# Variants of a nanobody designed against a Maribacter DjlA domain protein

The target is a co-chaperone DjlA N-terminal domain-containing protein from Maribacter.

Target sequence: MEFNLAEKLAIVKMIYSMVYADGVVHKGEINEVSKLMNVIDFDSNHIQFAQNIEKQQSVAILQEMTQEKKIALTRILEDIAKADGFVHEKETELLNSLYTALEV

Starting nanobody, numbered sequentially: QVQLVESGGGLVQVGGSLRLSCVVSGSDFEKHDVGWYRQAPGKRREMVADITSGGTPLYAGSVKGRFTISRDNAKKTSYLQMNNVKPEDTGVYYCRLEASRNYWGQGTQVTVSS

In silico complex, binder last:
């Protein structure tokens, strides 16, 4: 499943908004973002651009995705979380927030 | 078969306005995201704005509040309204259609003069 440019930017914005919610980025969160960069095929240019997107625009784009893409995103994120063998509280909170926005 | 033709570029004074158009042929335009990019001499091509097939706009921070992207699906056209232009807006502006692959126009020059 390939995400288009707008979808990648929305995903990046959402994840970074959740990761930076307390103003501190933890090592586990850095590792999860690095895994996402490889799986979803986004890079530092996407990260830089996404900083200028509003959360509301990101939610609108994610909600526009097909149900197939929404399910694929949740599977990718769950697979990354399971690869650690341990799901951190912030990762669970991130996933639950995304699941609410995607209505999955 | 897919062709993108940009128009509307030219010389504009600092603080002025300019409207760029991108006419797309040979595609299901309405099903695809369309974007505007620019390239200044000696710089990388950078995304300026994007509008999804669903009509959701995205903007680079440097143009947010000054530029407006829109689309007219009946005319298979995207517009970039450039207001309050600055010298750093100078460059060649390219239209991009994100379909089965990326399709690009030939570009239109925008020059902001003081």
């Amino acid at each position: 499943m390939e995400f288009n440019l707008a979808e990648k930017l929305a995903i990046v914005k959402m994840i970074y908004s959740m990761v930076y919610a307390d103003g501190v980025v933890h090592k586990g969160e850095i590792n999860e973002v690095s895994k996402l960069m490889n799986v979803i095929d986004f890079d530092s240019n996407h990260i830089q651009f996404a900083q200028n997107i509003e959360k509301q625009q990101s939610v609108a784009i994610l909600q526009e995705m097909t149900q197939e893409k929404k399910i694929a995103l949740t599977r990718i994120l769950e697979d990354i979380a399971k690869a650690d063998g341990f799901v951190h509280e912030k990762e669970t909170e991130l996933l639950n927030s995304l699941y609410t926005a995607l209505e999955v | 078969q897919v062709q993108l033709v940009e128009s509307g570029g030219g010389l504009v004074q600092v603080g002025g306005s300019l409207r760029l158009s991108c006419v797309v042929s040979g595609s299901d335009f309405e099903k695809h995201d369309v974007g505007w990019y620019r390239q200044a001499p000696g710089k990388r091509r950078e995304m300026v704005a994007d509008i999804t097939s669903g009509g959701t706009p995205l903007y680079a921070g440097s143009v947010k509040g000054r530029f407006t992207i829109s689309r007219d699906n009946a005319k298979k056209t995207s517009y970039l309204q450039m207001n309050n232009v600055k010298p750093e807006d100078t460059g060649v502006y390219y239209c991009r259609l994100e379909a089965s692959r990326n399709y690009w126009g030939q570009g239109t020059q925008v020059t902001v003069s003081s």

All structures and outcomes here are computed predictions rather than laboratory measurements.

## Variant 1

The binder changes from D to N at position 28, a CDR1 site with no stable target contact. For this variant, predicted binding probably persists unchanged. N28 also makes no lasting contact, which may explain why removing the charge matters little. The starting design remains the running best.

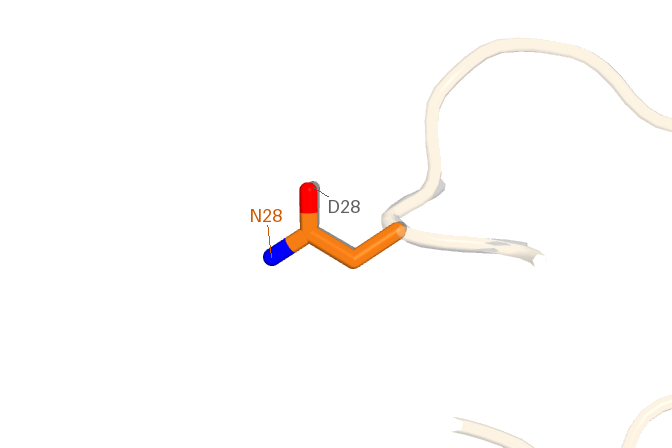
D to N at position 28, with the old side chain gray and the new orange; target residues, blue in close-ups, are too distant to appear. Each close-up shows one of several predicted models, with close polar atoms joined by dashes; some don't hold up in repeat predictions, and the text doesn't count them.

## Variant 2

This variant combines D to H at position 33 (CDR1) with E to Y at position 98 (CDR3). Binder D33 hydrogen-bonds to target N4, while E98 rests against target N4 and L5 and hydrogen-bonds to the L5 backbone. With these changes, the modelled binder may well bind far less avidly. No reliable pose emerges. The rings may crowd this polar site, but their effects cannot be separated. Neither is kept.

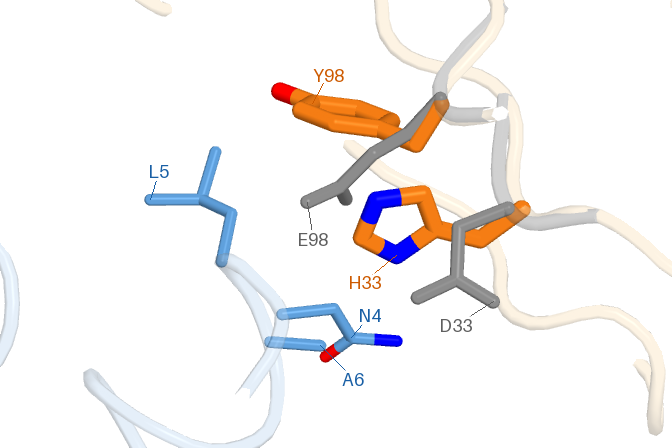
D to H at position 33 and E to Y at position 98, overlaid on the earlier pose beside target N4, L5 and A6.

## Variant 3

The change is T to I at position 56 in CDR2, where threonine contacts target I61 and hydrogen-bonds to target E64. The variant is predicted to bind better. I56 gives up the hydrogen bond but lies against target A60, I61 and E64, suggesting that this helical patch rewards nonpolar coverage. This becomes the running best.

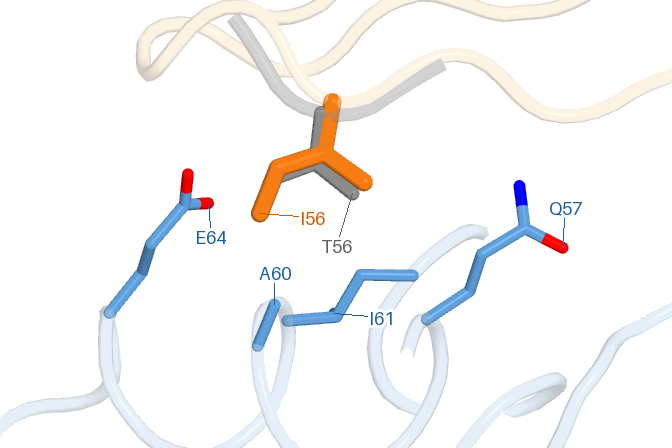
T to I at position 56, with target Q57, A60, I61 and E64.

## Variant 4

N to D at position 102 alters a CDR3 residue lacking any persistent target contact. Once it is introduced, the computed interaction is essentially unaltered. D102 likewise finds no partner, so its charge appears unimportant. The change is not retained.

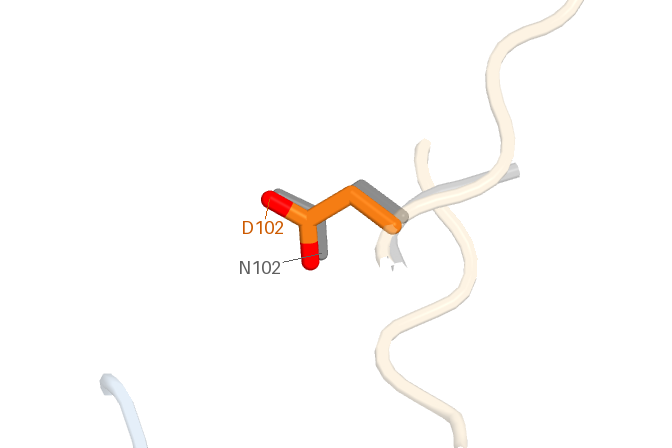
N to D at position 102, with no target residue near enough to draw.

## Variant 5

CDR2 receives D to I at position 50 and P to Q at position 57. Binder D50 only grazes target A6, and P57 makes a backbone hydrogen bond to target Q57. The variant's predicted affinity probably rises above the running best.

I50 settles against target L5 and F49, while binder Q57 keeps the backbone bond. Binder L58 gains target F49 and Q57 but leaves A6, and binder T52 and I56 lose their contacts with target E64. Replacing a carboxylate beside hydrophobic residues is a plausible source of the gain, although neither change is tested alone. Both are carried forward.

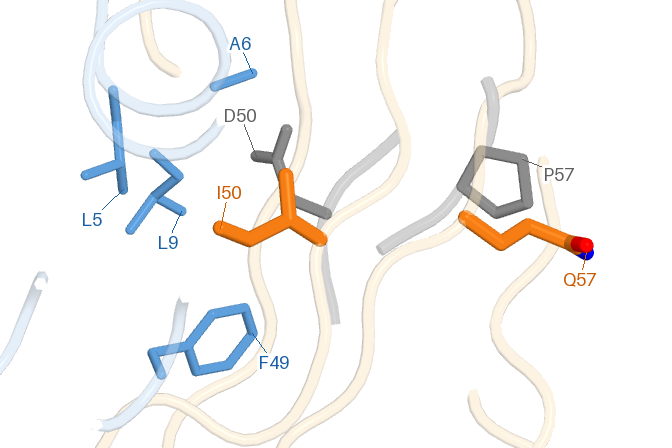
D to I at position 50 and P to Q at position 57, with target L5, A6, L9 and F49.

## Variant 6

Here I to T at position 56 accompanies Y to F at position 59, also in CDR2. Binder I56 contacts target A60 and I61, and Y59 brushes target F49 and N52. For this variant, modelled binding probably deteriorates sharply.

T56 only skims target Q57, while F59 sits much as tyrosine does. Binder G61 gains a backbone hydrogen bond to target N52, but E98 loses its bond to target L5. Lost helix packing is the likelier cause, consistent with variant 3. Both changes are discarded.

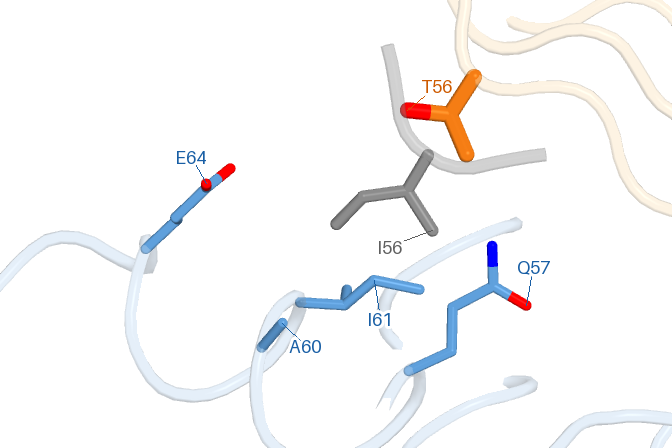
I to T at position 56, with target Q57, A60, I61 and E64.

## Variant 7

R to G at position 96 removes a CDR3 side chain that lightly touches target L5. The variant is expected to bind worse. G96 has no stable contact, and binder E98 loses its hold on target N4 and the L5 backbone, although binder M47 gains target N45. Glycine may leave CDR3 too flexible to position E98. R96 stays.

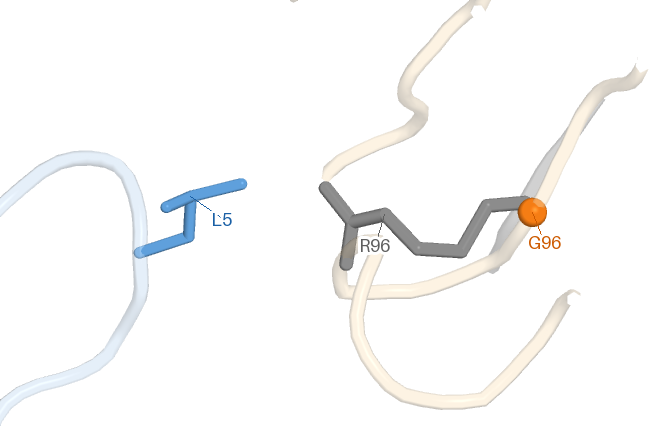
R to G at position 96, with target L5.

## Variant 8

The change is K to L at position 31, a CDR1 residue without a steady target partner. Once leucine is introduced, the predicted interaction stays much the same. L31 also fails to engage the target, so its hydrophobic surface presumably has nothing to cover. The running best stands.

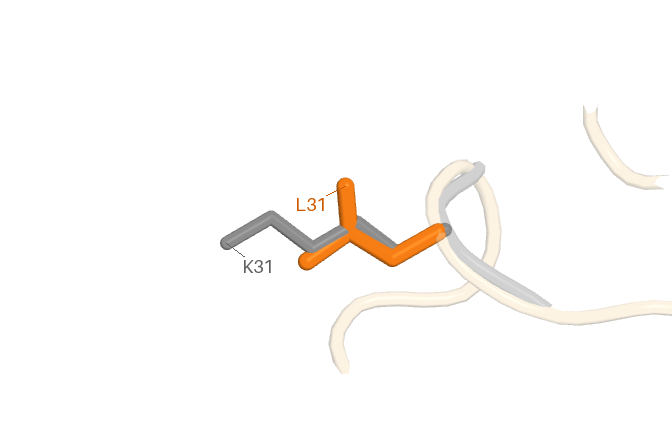
K to L at position 31, with no target residue in drawing range.

## Variant 9

This variant pairs L to F at position 58 with Y to A at position 59. In CDR2, L58 nestles among target F49, I53, Q57 and I61, while Y59 grazes target F49 and N52. Computed affinity probably sinks far below the running best.

F58 retains only F49 and I53, and A59 remains peripheral. Binder I56 loses target A60 and I61, and M47 loses target L5. New backbone hydrogen bonds, from binder R45 to target N45 and G61 to target N52, do not compensate. Phenylalanine may fit the leucine site poorly, though removing the tyrosine ring could contribute. Neither change is kept.

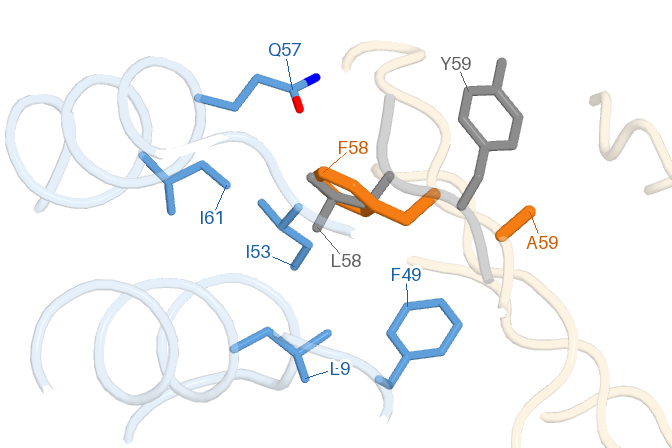
L to F at position 58 and Y to A at position 59, with target L9, F49, I53, Q57 and I61.

## Variant 10

D to N at position 28 recurs on the current running best, where binder D28 still lacks a stable contact. Predicted binding probably remains unchanged. N28 again seems to lie outside the interface and is not adopted.

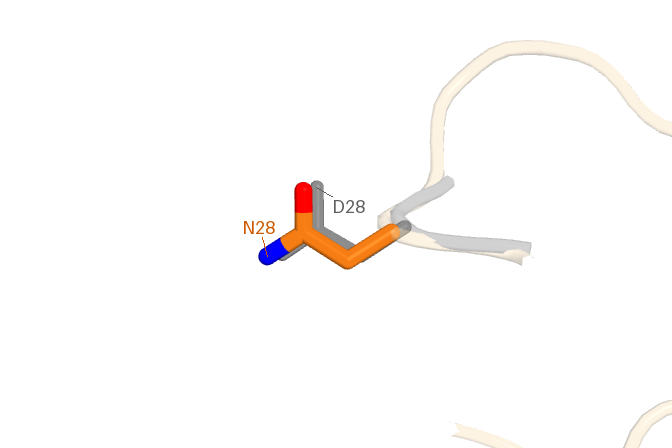
D to N at position 28, with no target residue close enough to show.

## Variant 11

The changes are D to T at position 33 and E to Q at position 98. Binder D33 now only brushes target N4 and A6, while E98 contacts target N4 and hydrogen-bonds to the L5 backbone. With this pair, the modelled binder may well bind less avidly.

T33 keeps the light contacts, and Q98 preserves the hydrogen bond while resting on both N4 and L5. The contacts do not explain the decline, though losing two negative charges could matter. The pair is dropped.

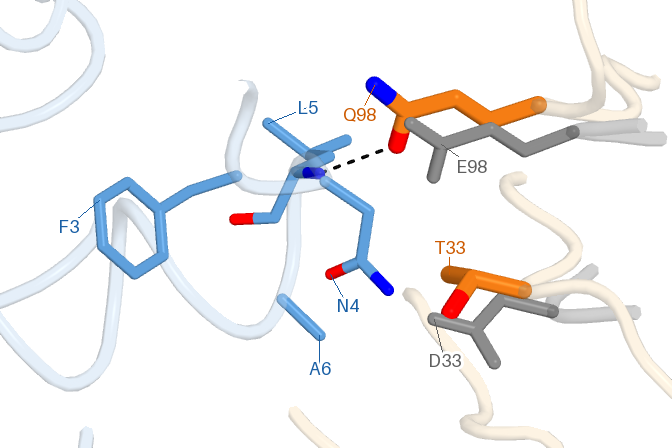
D to T at position 33 and E to Q at position 98, with target F3, N4, L5 and A6.

## Variant 12

Y to H at position 59 replaces the binder ring that skims target F49 and N52. The variant is predicted to bind about as well. H59 makes the same marginal contacts, suggesting that tyrosine itself is not essential. The running best keeps Y59.

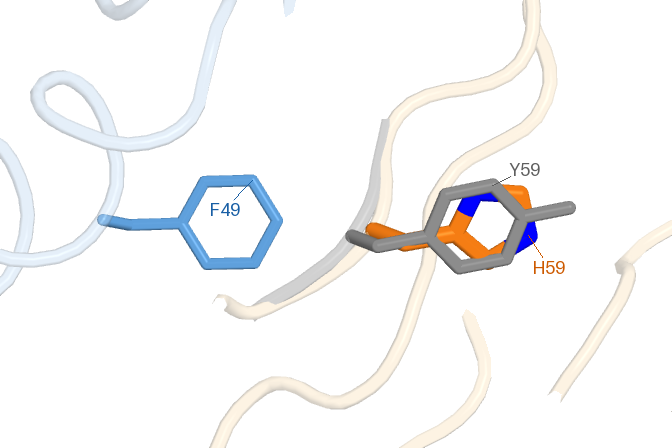
Y to H at position 59, with target F49.

## Variant 13

L to I at position 58 comes with Y to N at position 59. Binder L58 contacts target F49, I53, Q57 and I61, and Y59 lightly meets target F49 and N52. Once these are introduced, the computed interaction weakens.

I58 reaches only F49 and I53, while N59 keeps the faint contacts. Target N52 gains a hydrogen bond with the binder G61 backbone but loses one with binder K64. As in variant 9, leucine's shape appears to matter, although position 59 again confounds the comparison. Neither change is retained.

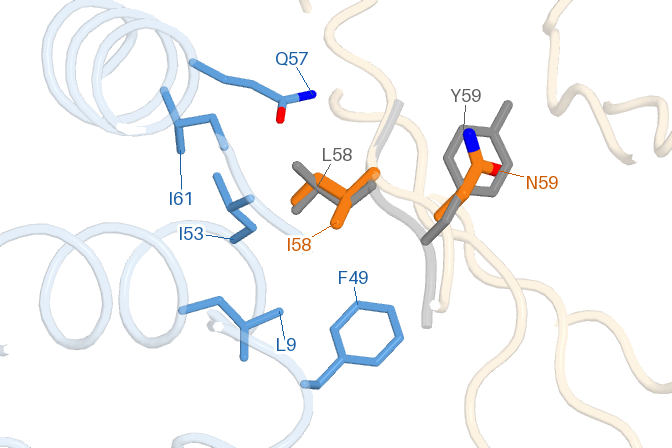
L to I at position 58 and Y to N at position 59, with target L9, F49, I53, Q57 and I61.

## Variant 14

I to F at position 56 replaces the binder residue covering target A60 and I61. Predicted affinity probably falls far below the running best. F56 contacts only I61, and binder K64 and E98 lose their hydrogen bonds to the target backbone, although binder R101 gains a salt bridge with target D41. The ring may be too bulky, shifting the whole binder. I56 stays.

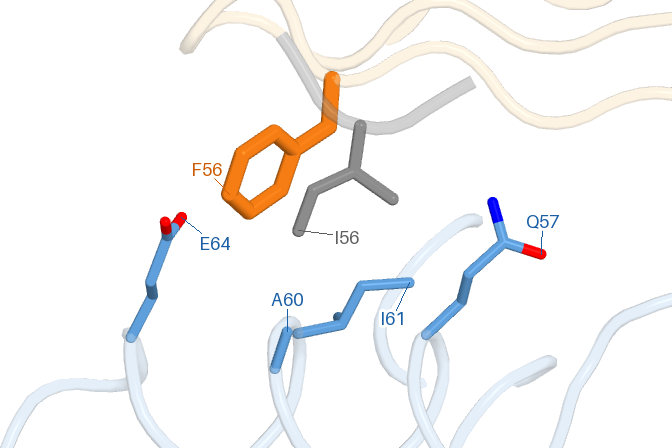
I to F at position 56, with target Q57, A60, I61 and E64.

## Variant 15

This variant combines D to R at position 33 with I to V at position 56. Binder D33 grazes target N4 and A6, and I56 lies against target A60 and I61. Modelled binding probably deteriorates greatly. Without a dependable pose, no contacts can be assigned. Arginine adds bulk and reverses a charge, while valine offers less packing surface, so either could be responsible. Both are discarded.

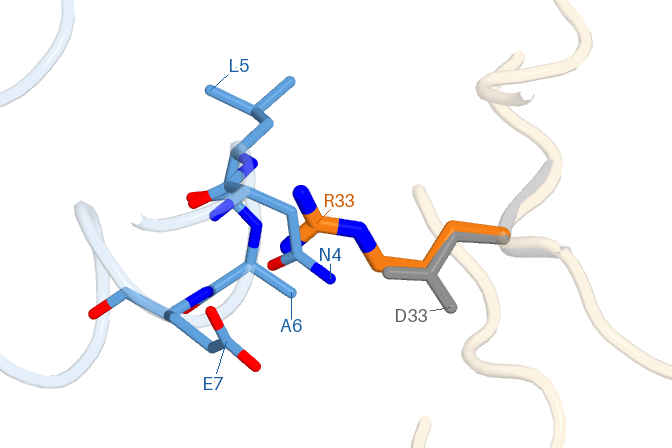
D to R at position 33, overlaid on the earlier pose beside target N4, L5, A6 and E7.

## Variant 16

R to W at position 96 replaces the CDR3 arginine that just reaches target L5. With tryptophan, the modelled binder may well bind much as before. W96 presses against L5, and binder I56 gains target Q57, without evident benefit. Given the glycine result, either large side chain may suffice to support the loop. The change is not adopted.

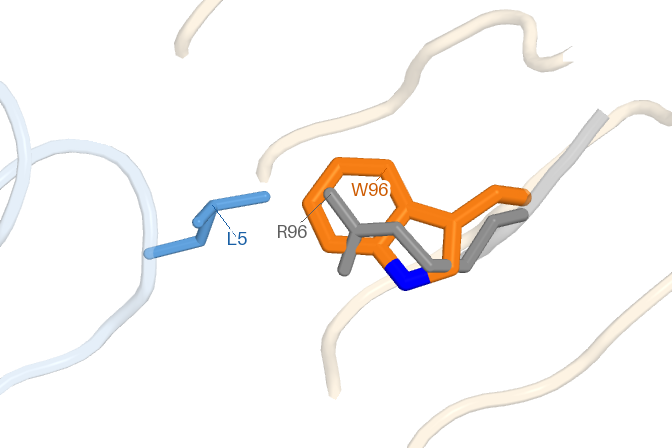
R to W at position 96, with target L5.

## Final design and target preferences

The overall best is variant 5, carrying D to I at position 50, T to I at position 56 and P to Q at position 57. It is predicted to bind far better than the starting design, with a confidently modelled interface.

Final sequence: QVQLVESGGGLVQVGGSLRLSCVVSGSDFEKHDVGWYRQAPGKRREMVAIITSGGIQLYAGSVKGRFTISRDNAKKTSYLQMNNVKPEDTGVYYCRLEASRNYWGQGTQVTVSS

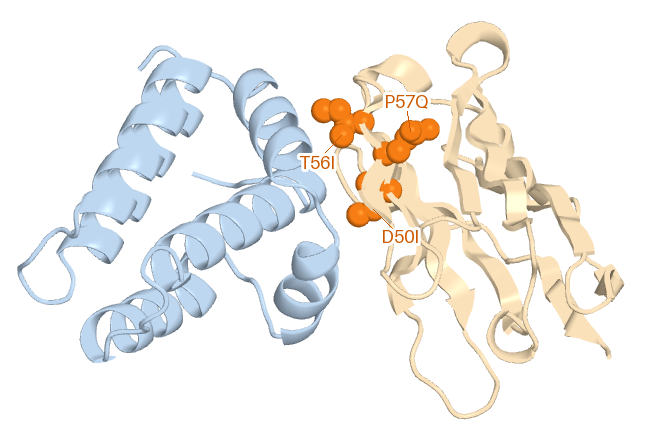
The final complex, with the target pale blue, the binder pale orange and side chains that differ from the start as orange spheres.

The predictions favor a closely fitted aliphatic surface against the target's helices. Binder M47 and I50 cover target L5 and F49, and binder A60 also meets F49. Binder L58 spans target F49, I53, Q57 and I61, while I56 covers target A60 and I61. Among the residues tried, isoleucine fares best at position 56 and leucine at 58.

Polar contacts flank this core. The backbone of binder Q57 hydrogen-bonds to target Q57, binder K64 bonds to the target N52 backbone and forms a salt bridge with target E54, and binder E98 bonds to the target L5 backbone.

The predictions also favor keeping binder D33 and E98, although both are changed only in combinations. They disfavor threonine or phenylalanine at position 56, glycine at 96, and the paired replacements at 58 and 59. The changes tried away from the interface, at binder positions 28, 31 and 102, offer no expected gain.